A nanobody against a PqqD family protein

The starting design was a 125-residue nanobody, modelled with its CDR1 and CDR3 loops lying across a largely helical face of a PqqD family protein from a Methanophagales archaeon. All structures and outcomes here were computed, with no affinity measurements behind them.

Target sequence: MAEVINKKGELAKNQDGTVVLVNEKEQAFQADEPIIAIWQMCDGTRTKEDISTIVIEQTSMTTEDAEKLVSDIIGKLKEVELVT

Starting nanobody: QVQLQESGGGLVQPGGSLRLSCAASGFFKVFSTLGWFRQAPGKEREFVAASNWSGRRTNYADSVKGRFTISTDNAKNTVYLQMNSLNSGDTAVYYCAAYPGFLYGAHREEGYLYWGQGTQVTVSS

A model of the two together, with the target as the first chain:
């Protein structure tokens, strides 16, 4: 069975207006809208495939491009402990 | 730099119509939800409507369903709110806002990171 993805950490806005994702070790990572959007969908009810379907529907990306984007972003988020 | 700028507010009689515009720049809009909120004097700001940039997914507060229509023009980076059958309960400052996320369920104000300055709509006879 495909694993659901759980986001960790918090979205924060620095004093200078910079938007960051902060993991549970208090490390801050700058993130753009694609990263933030995908992170926010990781609510413990969605697999990587579920997230890709939403990306395709709402951006009109090809299936291949959406799946690669989602996989790449989830991989990065796992590396920095912003998802499990 | 993210910028959201509302326009089109004004004074209108009950039963009238008004179209608000929000020019948006400085972010990846296809990964964002565009929304309209409003705040009447002495009240908390409340959700009005939201749309993704394709226009295929929309959400409306119950109080405006059937009267208001949200739409987008991707070429102009603009989101619109067409307001018909206006009544005194629609008097408020209307804010355009952007949420860096997809339209999936109801979006709470807390997730909207980018906000315009607001435009006043007044419905009076």
């Amino acid at each position: 069975m495909a694993e659901v993805i759980n986001k960790k950490g918090e979205l924060a806005k620095n004093q200078d207006g910079t938007v960051v994702l902060v993991n549970e070790k208090e490390q801050a990572f700058q993130a753009d809208e694609p990263i933030i959007a995908i992170w926010q969908m990781c609510d413990g009810t969605r697999t990587k495939e579920d997230i890709s379907t939403i990306v395709i529907e709402q951006t009109s990306m090809t299936t291949e491009d959406a799946e690669k984007l989602v996989s790449d972003i989830i991989g990065k988020l796992k590396e920095v402990e912003l998802v499990t | 730099q993210v910028q959201l700028q509302e326009s089109g507010g004004g004074l209108v009689q009950p039963g009238g119509s008004l179209r608000l515009s929000c020019a948006a720049s400085g972010f990846f809009k296809v990964f964002s939800t565009l929304g309209w909120f409003r705040q009447a004097p002495g009240k908390e700001r409340e959700f009005v409507a939201a749309s993704n940039w394709s226009g295929r997914r929309t959400n409306y507060a119950d109080s405006v369903k059937g009267r208001f229509t949200i739409s987008t023009d991707n070429a102009k980076n603009t989101v619109y709110l067409q307001m018909n059958s206006l009544n005194s309960g629609d008097t408020a400052v209307y804010y355009c806002a952007a949420y860096p996320g997809f339209l999936y369920g109801a979006h709470r104000e807390e997730g909207y990171l980018y906000w315009g300055q607001g435009t006043q709509v007044t419905v009076s006879s």

Numbering runs sequentially along each chain, without an antibody scheme. In CDR1, the binder's Phe27, Phe28 and Phe31 gathered around the target's Glu33 and Pro34, with Phe31 reaching on to Ala37, Thr59 and Leu69. In CDR3, Phe102 lay among the target's Ala37, Met41, Ile54, Val55, Gln58 and Thr59, while Leu113 met the strand residues Leu11, Lys13 and Val19. CDR2 supplied a salt bridge from Arg57 to the target's Glu57. Each trial mutated the best design so far, called the baseline, and was compared with it.

Trial 1 was F27L+P100H. The binder's Phe27 had rested on the target's Glu33, and Pro100 had touched Glu33 and Ile36, with a backbone hydrogen bond to Gln40. Predicted affinity was far lower, and the pair was dropped. No reliable pose emerged. Replacing proline may have loosened CDR3, though the smaller side chain at 27 could also have been responsible.

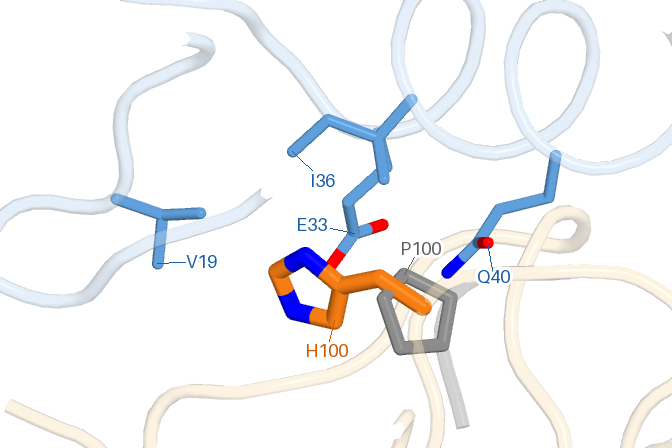
P100H near the target's Glu33, Ile36 and Gln40, with the old side chain gray, the new one orange and target residues blue. These views use one predicted model apiece and draw its polar contacts as dashes; the text follows the consensus of the predictions, so the two can differ.

Trial 2, R57H+Y99G, replaced the arginine paired with the target's Glu57 and a CDR3 tyrosine that grazed the target's Gln40. It came out far behind in the prediction, leaving the baseline unchanged. The model could not settle on a complex. Histidine is shorter than arginine and mostly neutral, so it would probably lose the salt bridge, while glycine may have made the loop too flexible.

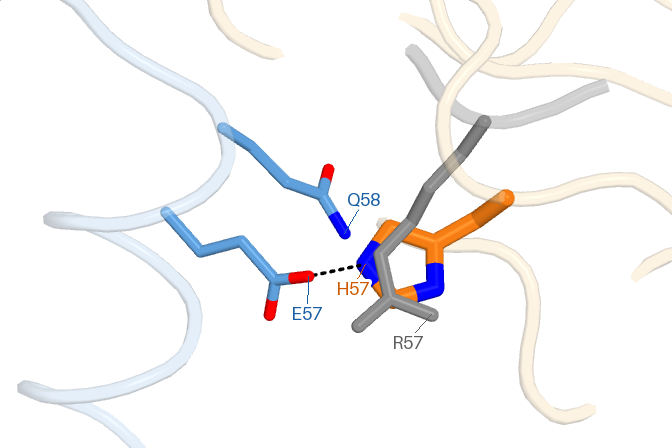
R57H beside the target's Glu57 and Gln58.

In trial 3, F28T+Y99R, the same tyrosine was changed along with Phe28, which had contacted the target's Asp32 and Pro34 and made a backbone hydrogen bond to Glu33. The modelled interaction got much stronger, and this became the baseline. Thr28 kept the hydrogen bond and the Pro34 contact, while Arg99 still only brushed Gln40. Elsewhere, the binder's Phe31 gained the target's Val55, Tyr104 lost Ile54, and Leu113 lost Leu11. A smaller residue at 28 may have let CDR1 settle, or arginine may have suited the acidic target, but neither mutation was tested alone.

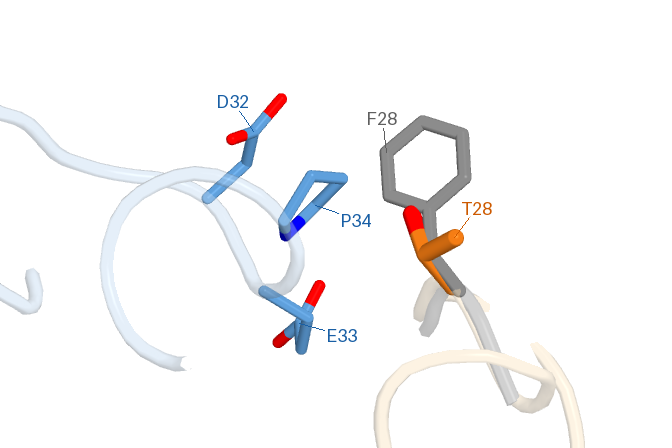
F28T with the target's Asp32, Glu33 and Pro34.

Trial 4 combined F31E+F102H. The binder's Phe31 now lay against the target's Glu33, Pro34, Ala37, Val55, Thr59, Met61 and Leu69, and Phe102 against Met41, Ile54, Val55, Gln58 and Thr59. The variant was far inferior by the score and was discarded. Its placement was uncertain, plausibly because charged or polar groups must give up water to enter this mostly hydrophobic surface and get little in return.

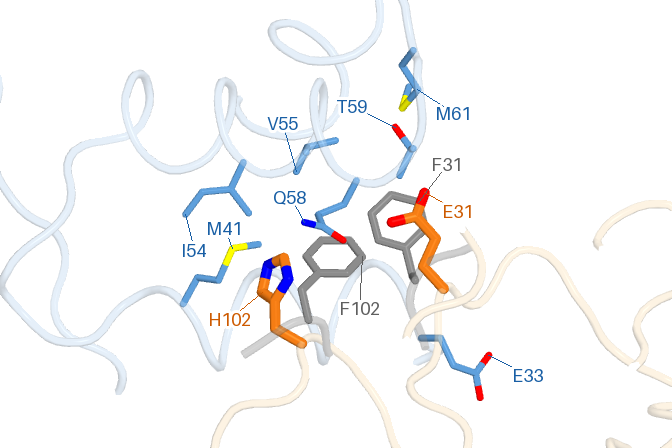
F31E+F102H laid onto the earlier design's pose, near the target's Glu33, Met41, Ile54, Val55 and Thr59.

Trial 5, V30I+G101K, enlarged a binder valine that skimmed the target's Gln58 and Thr59 and a glycine that skimmed Ala37 and Gln40. The pair was predicted to weaken binding greatly and was not kept. No dependable pose was found. Lysine may not have fitted where glycine approached the helix, although the extra bulk at 30 could have contributed.

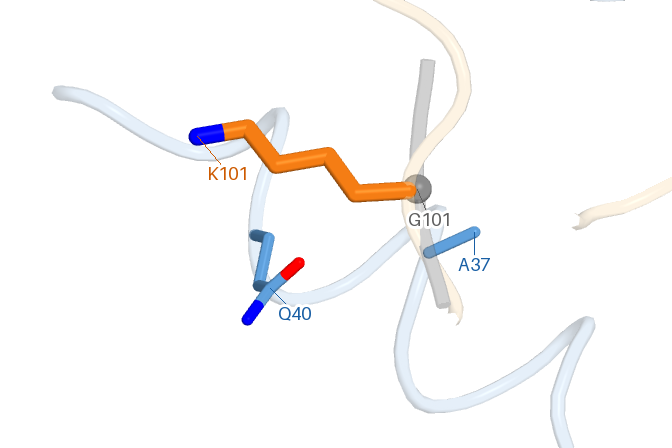
G101K next to the target's Ala37 and Gln40.

Trial 6 made the single mutation T28S, removing a methyl group from the threonine that touched the target's Pro34 and hydrogen-bonded to Glu33 through the backbone. Predicted affinity was lower, so Thr28 stayed. Serine preserved the bond but leaned on Glu33 instead of Pro34. The methyl probably supplied a useful nonpolar contact with the proline ring.

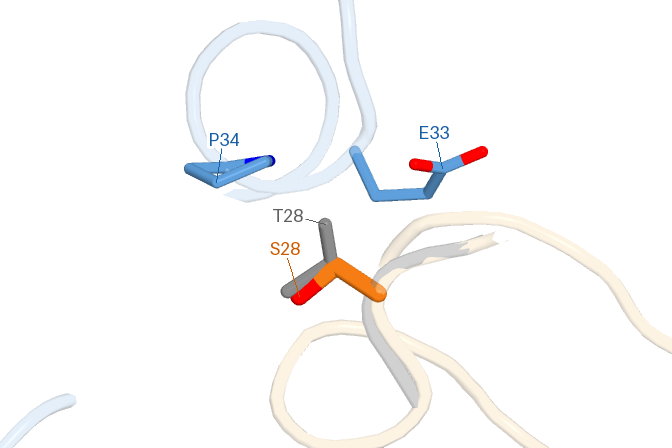
T28S beside the target's Glu33 and Pro34.

Trial 7 paired S54A+F102Q. The binder's Ser54 had been in marginal contact with the target's Gln58, while Phe102 covered the patch around the target's Met41, Ile54 and Val55. The modelled interaction got much weaker, and the baseline stood. No pose was well supported. A flexible amide in place of the aromatic ring was the likelier cause, but the lost serine hydroxyl could not be excluded.

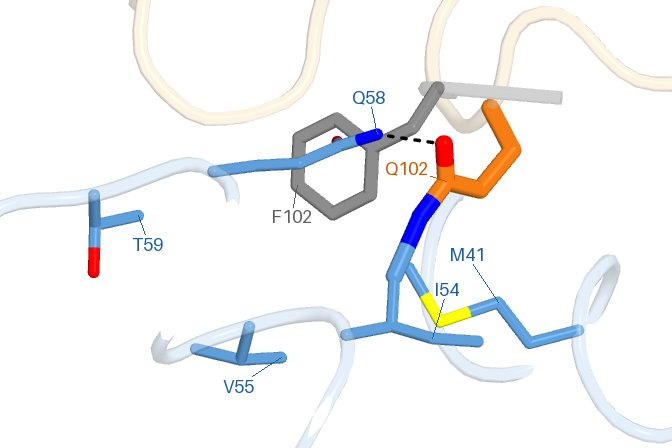
F102Q among the target's Met41, Ile54, Val55, Gln58 and Thr59.

In trial 8, F31L+L103D, the mutations fell on the broadly contacting CDR1 phenylalanine and a CDR3 leucine that rested on the target's Met41. This variant came out far behind in the prediction and was set aside. Leu31 held the target's Pro34, Ala37, Val55 and Thr59 and added Ile38, but no longer reached Glu33, Met61 or Leu69. Asp103 merely grazed the target's Gln58, and Phe102 lost Met41 and Ile54. The binder's Val30 gained the target's Pro34, Asn52 moved its hydrogen bond to the backbone of Gln58, and Arg56 bonded to the backbone of Thr59. These additions apparently could not offset the thinner hydrophobic packing.

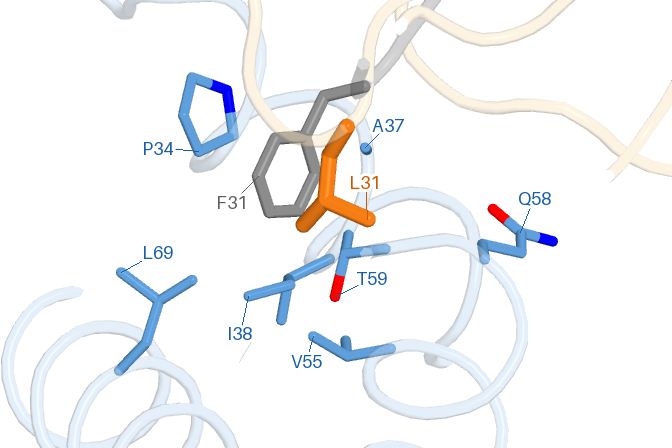
F31L with the target's Pro34, Ala37, Ile38, Val55, Thr59 and Leu69.

Trial 9, F31D+F102L, again changed both binder phenylalanines that flanked the target's Val55 and Thr59. Predicted affinity fell steeply, and neither mutation was retained. The complex was poorly defined. Aspartate would bring a negative charge onto nonpolar surface near the target's Glu33, and leucine, though hydrophobic, might cover less than the ring it replaced.

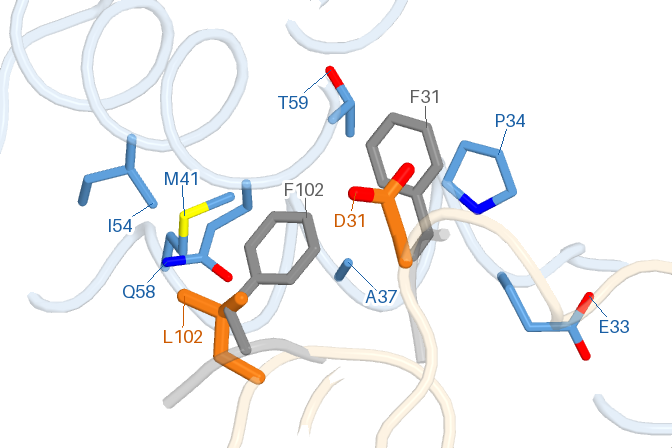
F31D+F102L laid onto the earlier design's pose, near the target's Glu33, Pro34, Ala37, Met41 and Ile54.

Trial 10 moved along CDR3 with L113V+Y114K. Leu113 had touched the target's Val19 and made a backbone hydrogen bond to Lys13, and Tyr114 had hydrogen-bonded to Glu33. By the score the result was far inferior, so the baseline held. The model gave no trustworthy placement. Valine may have fallen short of the target's strand, and lysine, despite its complementary charge, may not have reproduced tyrosine's geometry.

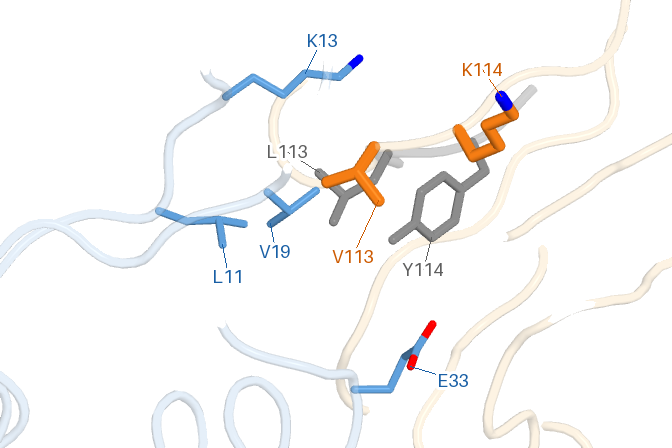
L113V+Y114K with the target's Leu11, Lys13, Val19 and Glu33.

Trial 11 was F102K+Y114I, replacing the ring on the target's Met41 and Ile54 and the tyrosine bonded to its Glu33. These mutations were predicted to weaken binding sharply and were dropped. The pose was again unresolved. Isoleucine has no hydroxyl to offer Glu33, and lysine would put a charge on a hydrophobic patch, so either could have accounted for the loss.

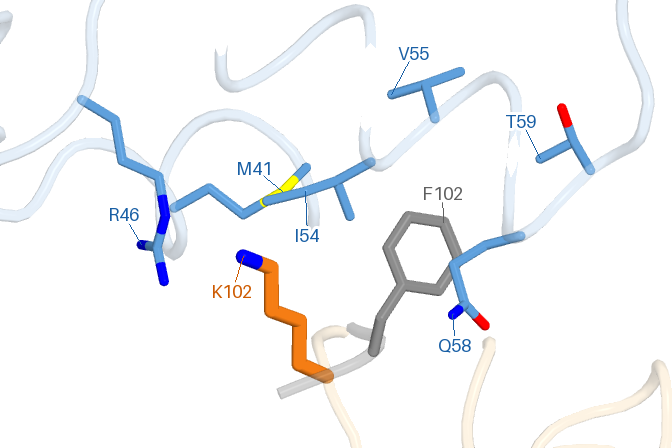
F102K laid onto the earlier design's pose, near the target's Met41, Arg46, Ile54 and Val55.

For trial 12, S32E+L103I, the old residues were a CDR1 serine at the fringe of the target's Glu33 and the leucine on its Met41. The modelled interaction became far weaker, and the pair was rejected. No convincing complex formed. Repulsion between the new glutamate and Glu33 was a reasonable explanation, though isoleucine's different branching might also have disturbed CDR3.

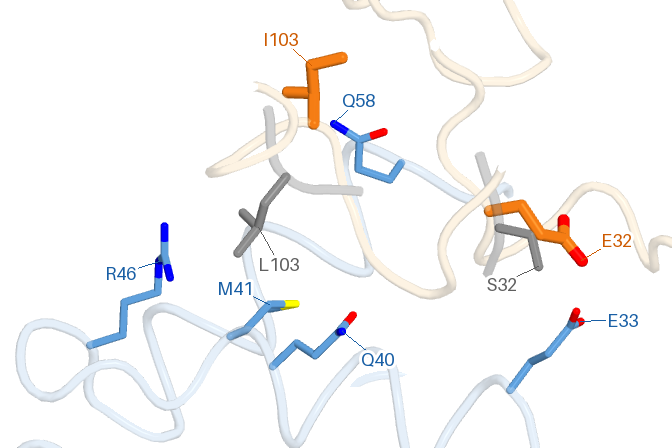
S32E+L103I with the target's Glu33, Gln40, Met41 and Gln58.

Trial 13 tested L113Y alone, at the leucine that lay on the target's Val19 and bonded to Lys13 through the backbone. Predicted affinity was essentially unchanged, and the baseline kept leucine. Tyrosine preserved both contacts and also reached the target's Leu11. The site seemed to have room for a larger side chain without rewarding it.

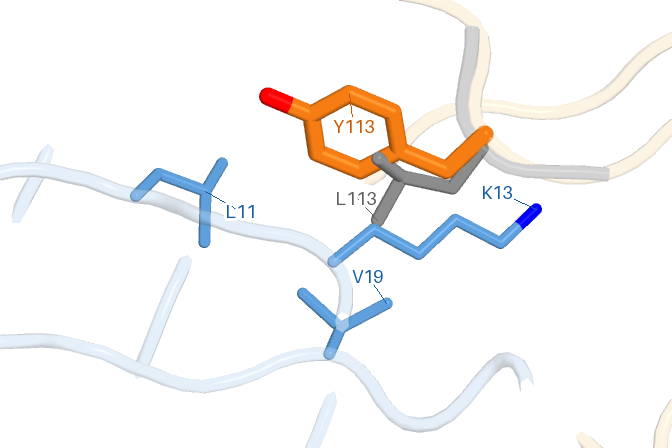
L113Y against the target's Leu11, Lys13 and Val19.

Trial 14, V30Y, put an aromatic ring in place of the valine that lightly touched the target's Gln58 and Thr59. It came out far behind in the prediction, and valine remained. The pose could not be established. As a single mutation, it suggested that this position had little room for bulk, either against the target or within CDR1.

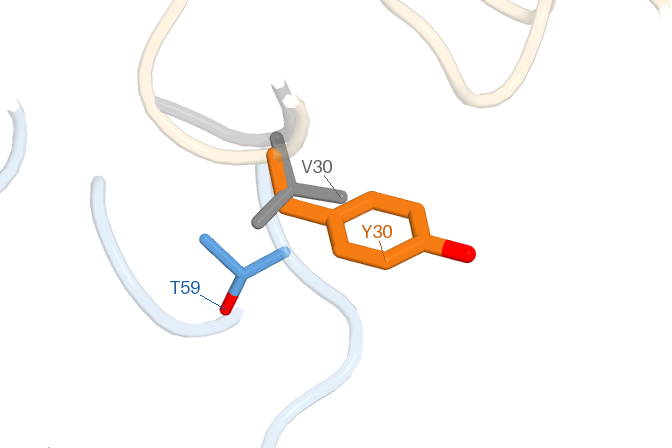
V30Y beside the target's Thr59.

Trial 15 introduced Y104V+R108T at two CDR3 positions that had no persistent target contact in the baseline. The variant was superior by the score and became the new baseline. Neither Val104 nor Thr108 contacted the target steadily, so the contacts did not explain the gain. An effect on loop shape was possible, from either mutation or both.

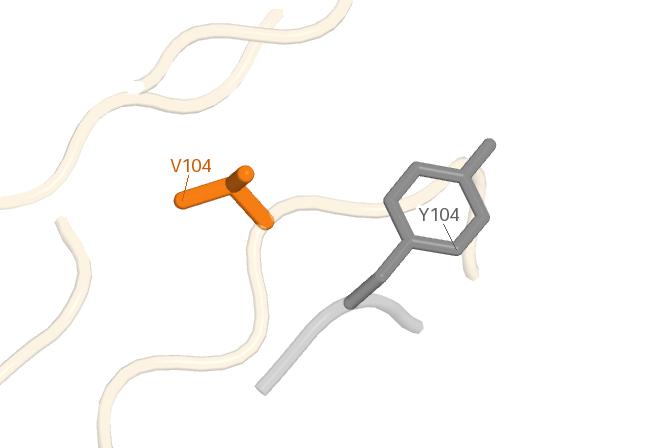
Y104V, with no target residue close enough to be drawn.

Trial 16, K29S, shortened a CDR1 lysine that likewise had no steady hold on the target. The modelled interaction got weaker, so Lys29 was kept. Serine made no lasting contact either, leaving no direct explanation, though a positive charge might have helped at a distance against this acidic target.

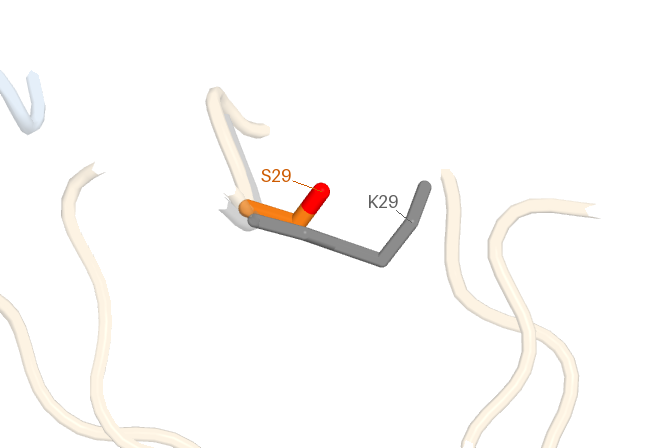
K29S, with no target residue near enough to be shown.

Trial 17 made N52T in CDR2, where the asparagine had hydrogen-bonded to the target's Gln58. The mutation was predicted to strengthen binding and joined the baseline. Threonine kept a hydrogen bond to Gln58 and also packed against it. Its compact side chain, with a hydroxyl beside a methyl, probably served both purposes.

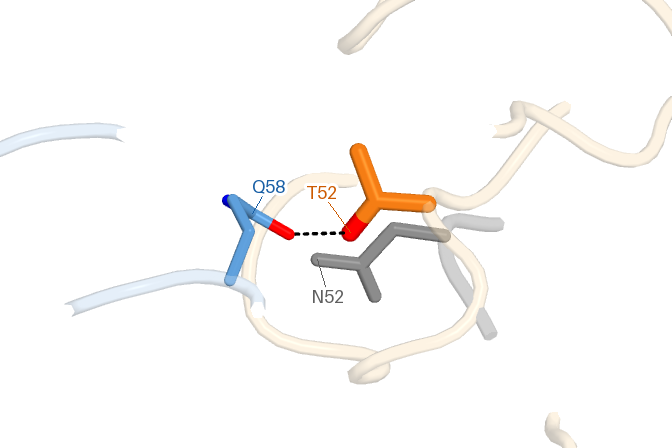
N52T next to the target's Gln58.

Trial 18, T52Y+L113Q, changed that threonine on the target's Gln58 together with the leucine at the target's Lys13 and Val19. Predicted affinity was much lower, and the baseline was retained. The model produced no reliable arrangement. Tyrosine may have crowded Gln58, or glutamine may have been too polar for Val19.

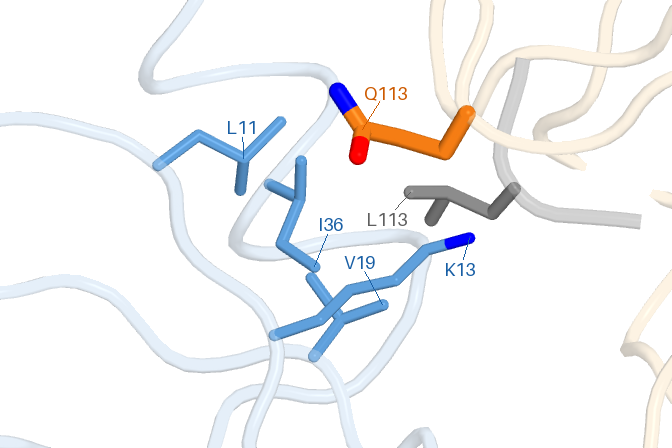
L113Q near the target's Leu11, Lys13, Val19 and Ile36.

The best design was the one from trial 17, carrying F28T+N52T+Y99R+Y104V+R108T. It came out far ahead of the start in the prediction, with a confidently modelled interface.

Final nanobody: QVQLQESGGGLVQPGGSLRLSCAASGFTKVFSTLGWFRQAPGKEREFVAASTWSGRRTNYADSVKGRFTISTDNAKNTVYLQMNSLNSGDTAVYYCAARPGFLVGAHTEEGYLYWGQGTQVTVSS

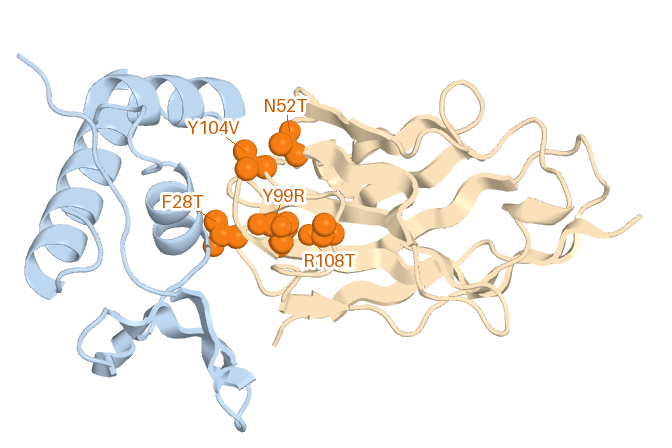
The whole final complex, with the target pale blue, the binder pale orange and side chains that differ from the start as orange spheres.

The predictions favored a hydrophobic center built on the binder's Phe31, over the target's Pro34, Ala37, Val55 and Leu69, and Phe102, over its Met41 and Ile54. Every variant that replaced either ring fared far worse, although each carried a second mutation. Around this center they favored compact side chains: threonine at 28 against the target's Pro34, valine at 30 beside Thr59, and threonine at 52 for both bonding and packing with Gln58.

The final model also used the binder's Ser54 at the target's Gln58, Arg56 and Arg57 at Glu57, Pro100 at Glu33 and Ile36, and Tyr114 as a hydrogen-bond partner for Glu33. At binder position 113, leucine and tyrosine served about equally over the target's Val19, each with a backbone bond to Lys13. Arg99, Val104 and Thr108 came with predicted gains and Lys29 was preferred to serine, for reasons the contacts left open. The clearest thing to avoid was a bulky ring at binder position 30. On the less certain evidence of paired mutations, the predictions also disfavored polar or charged replacements for the central phenylalanines, acidic residues near the target's Glu33, and large side chains at binder positions 52 and 101.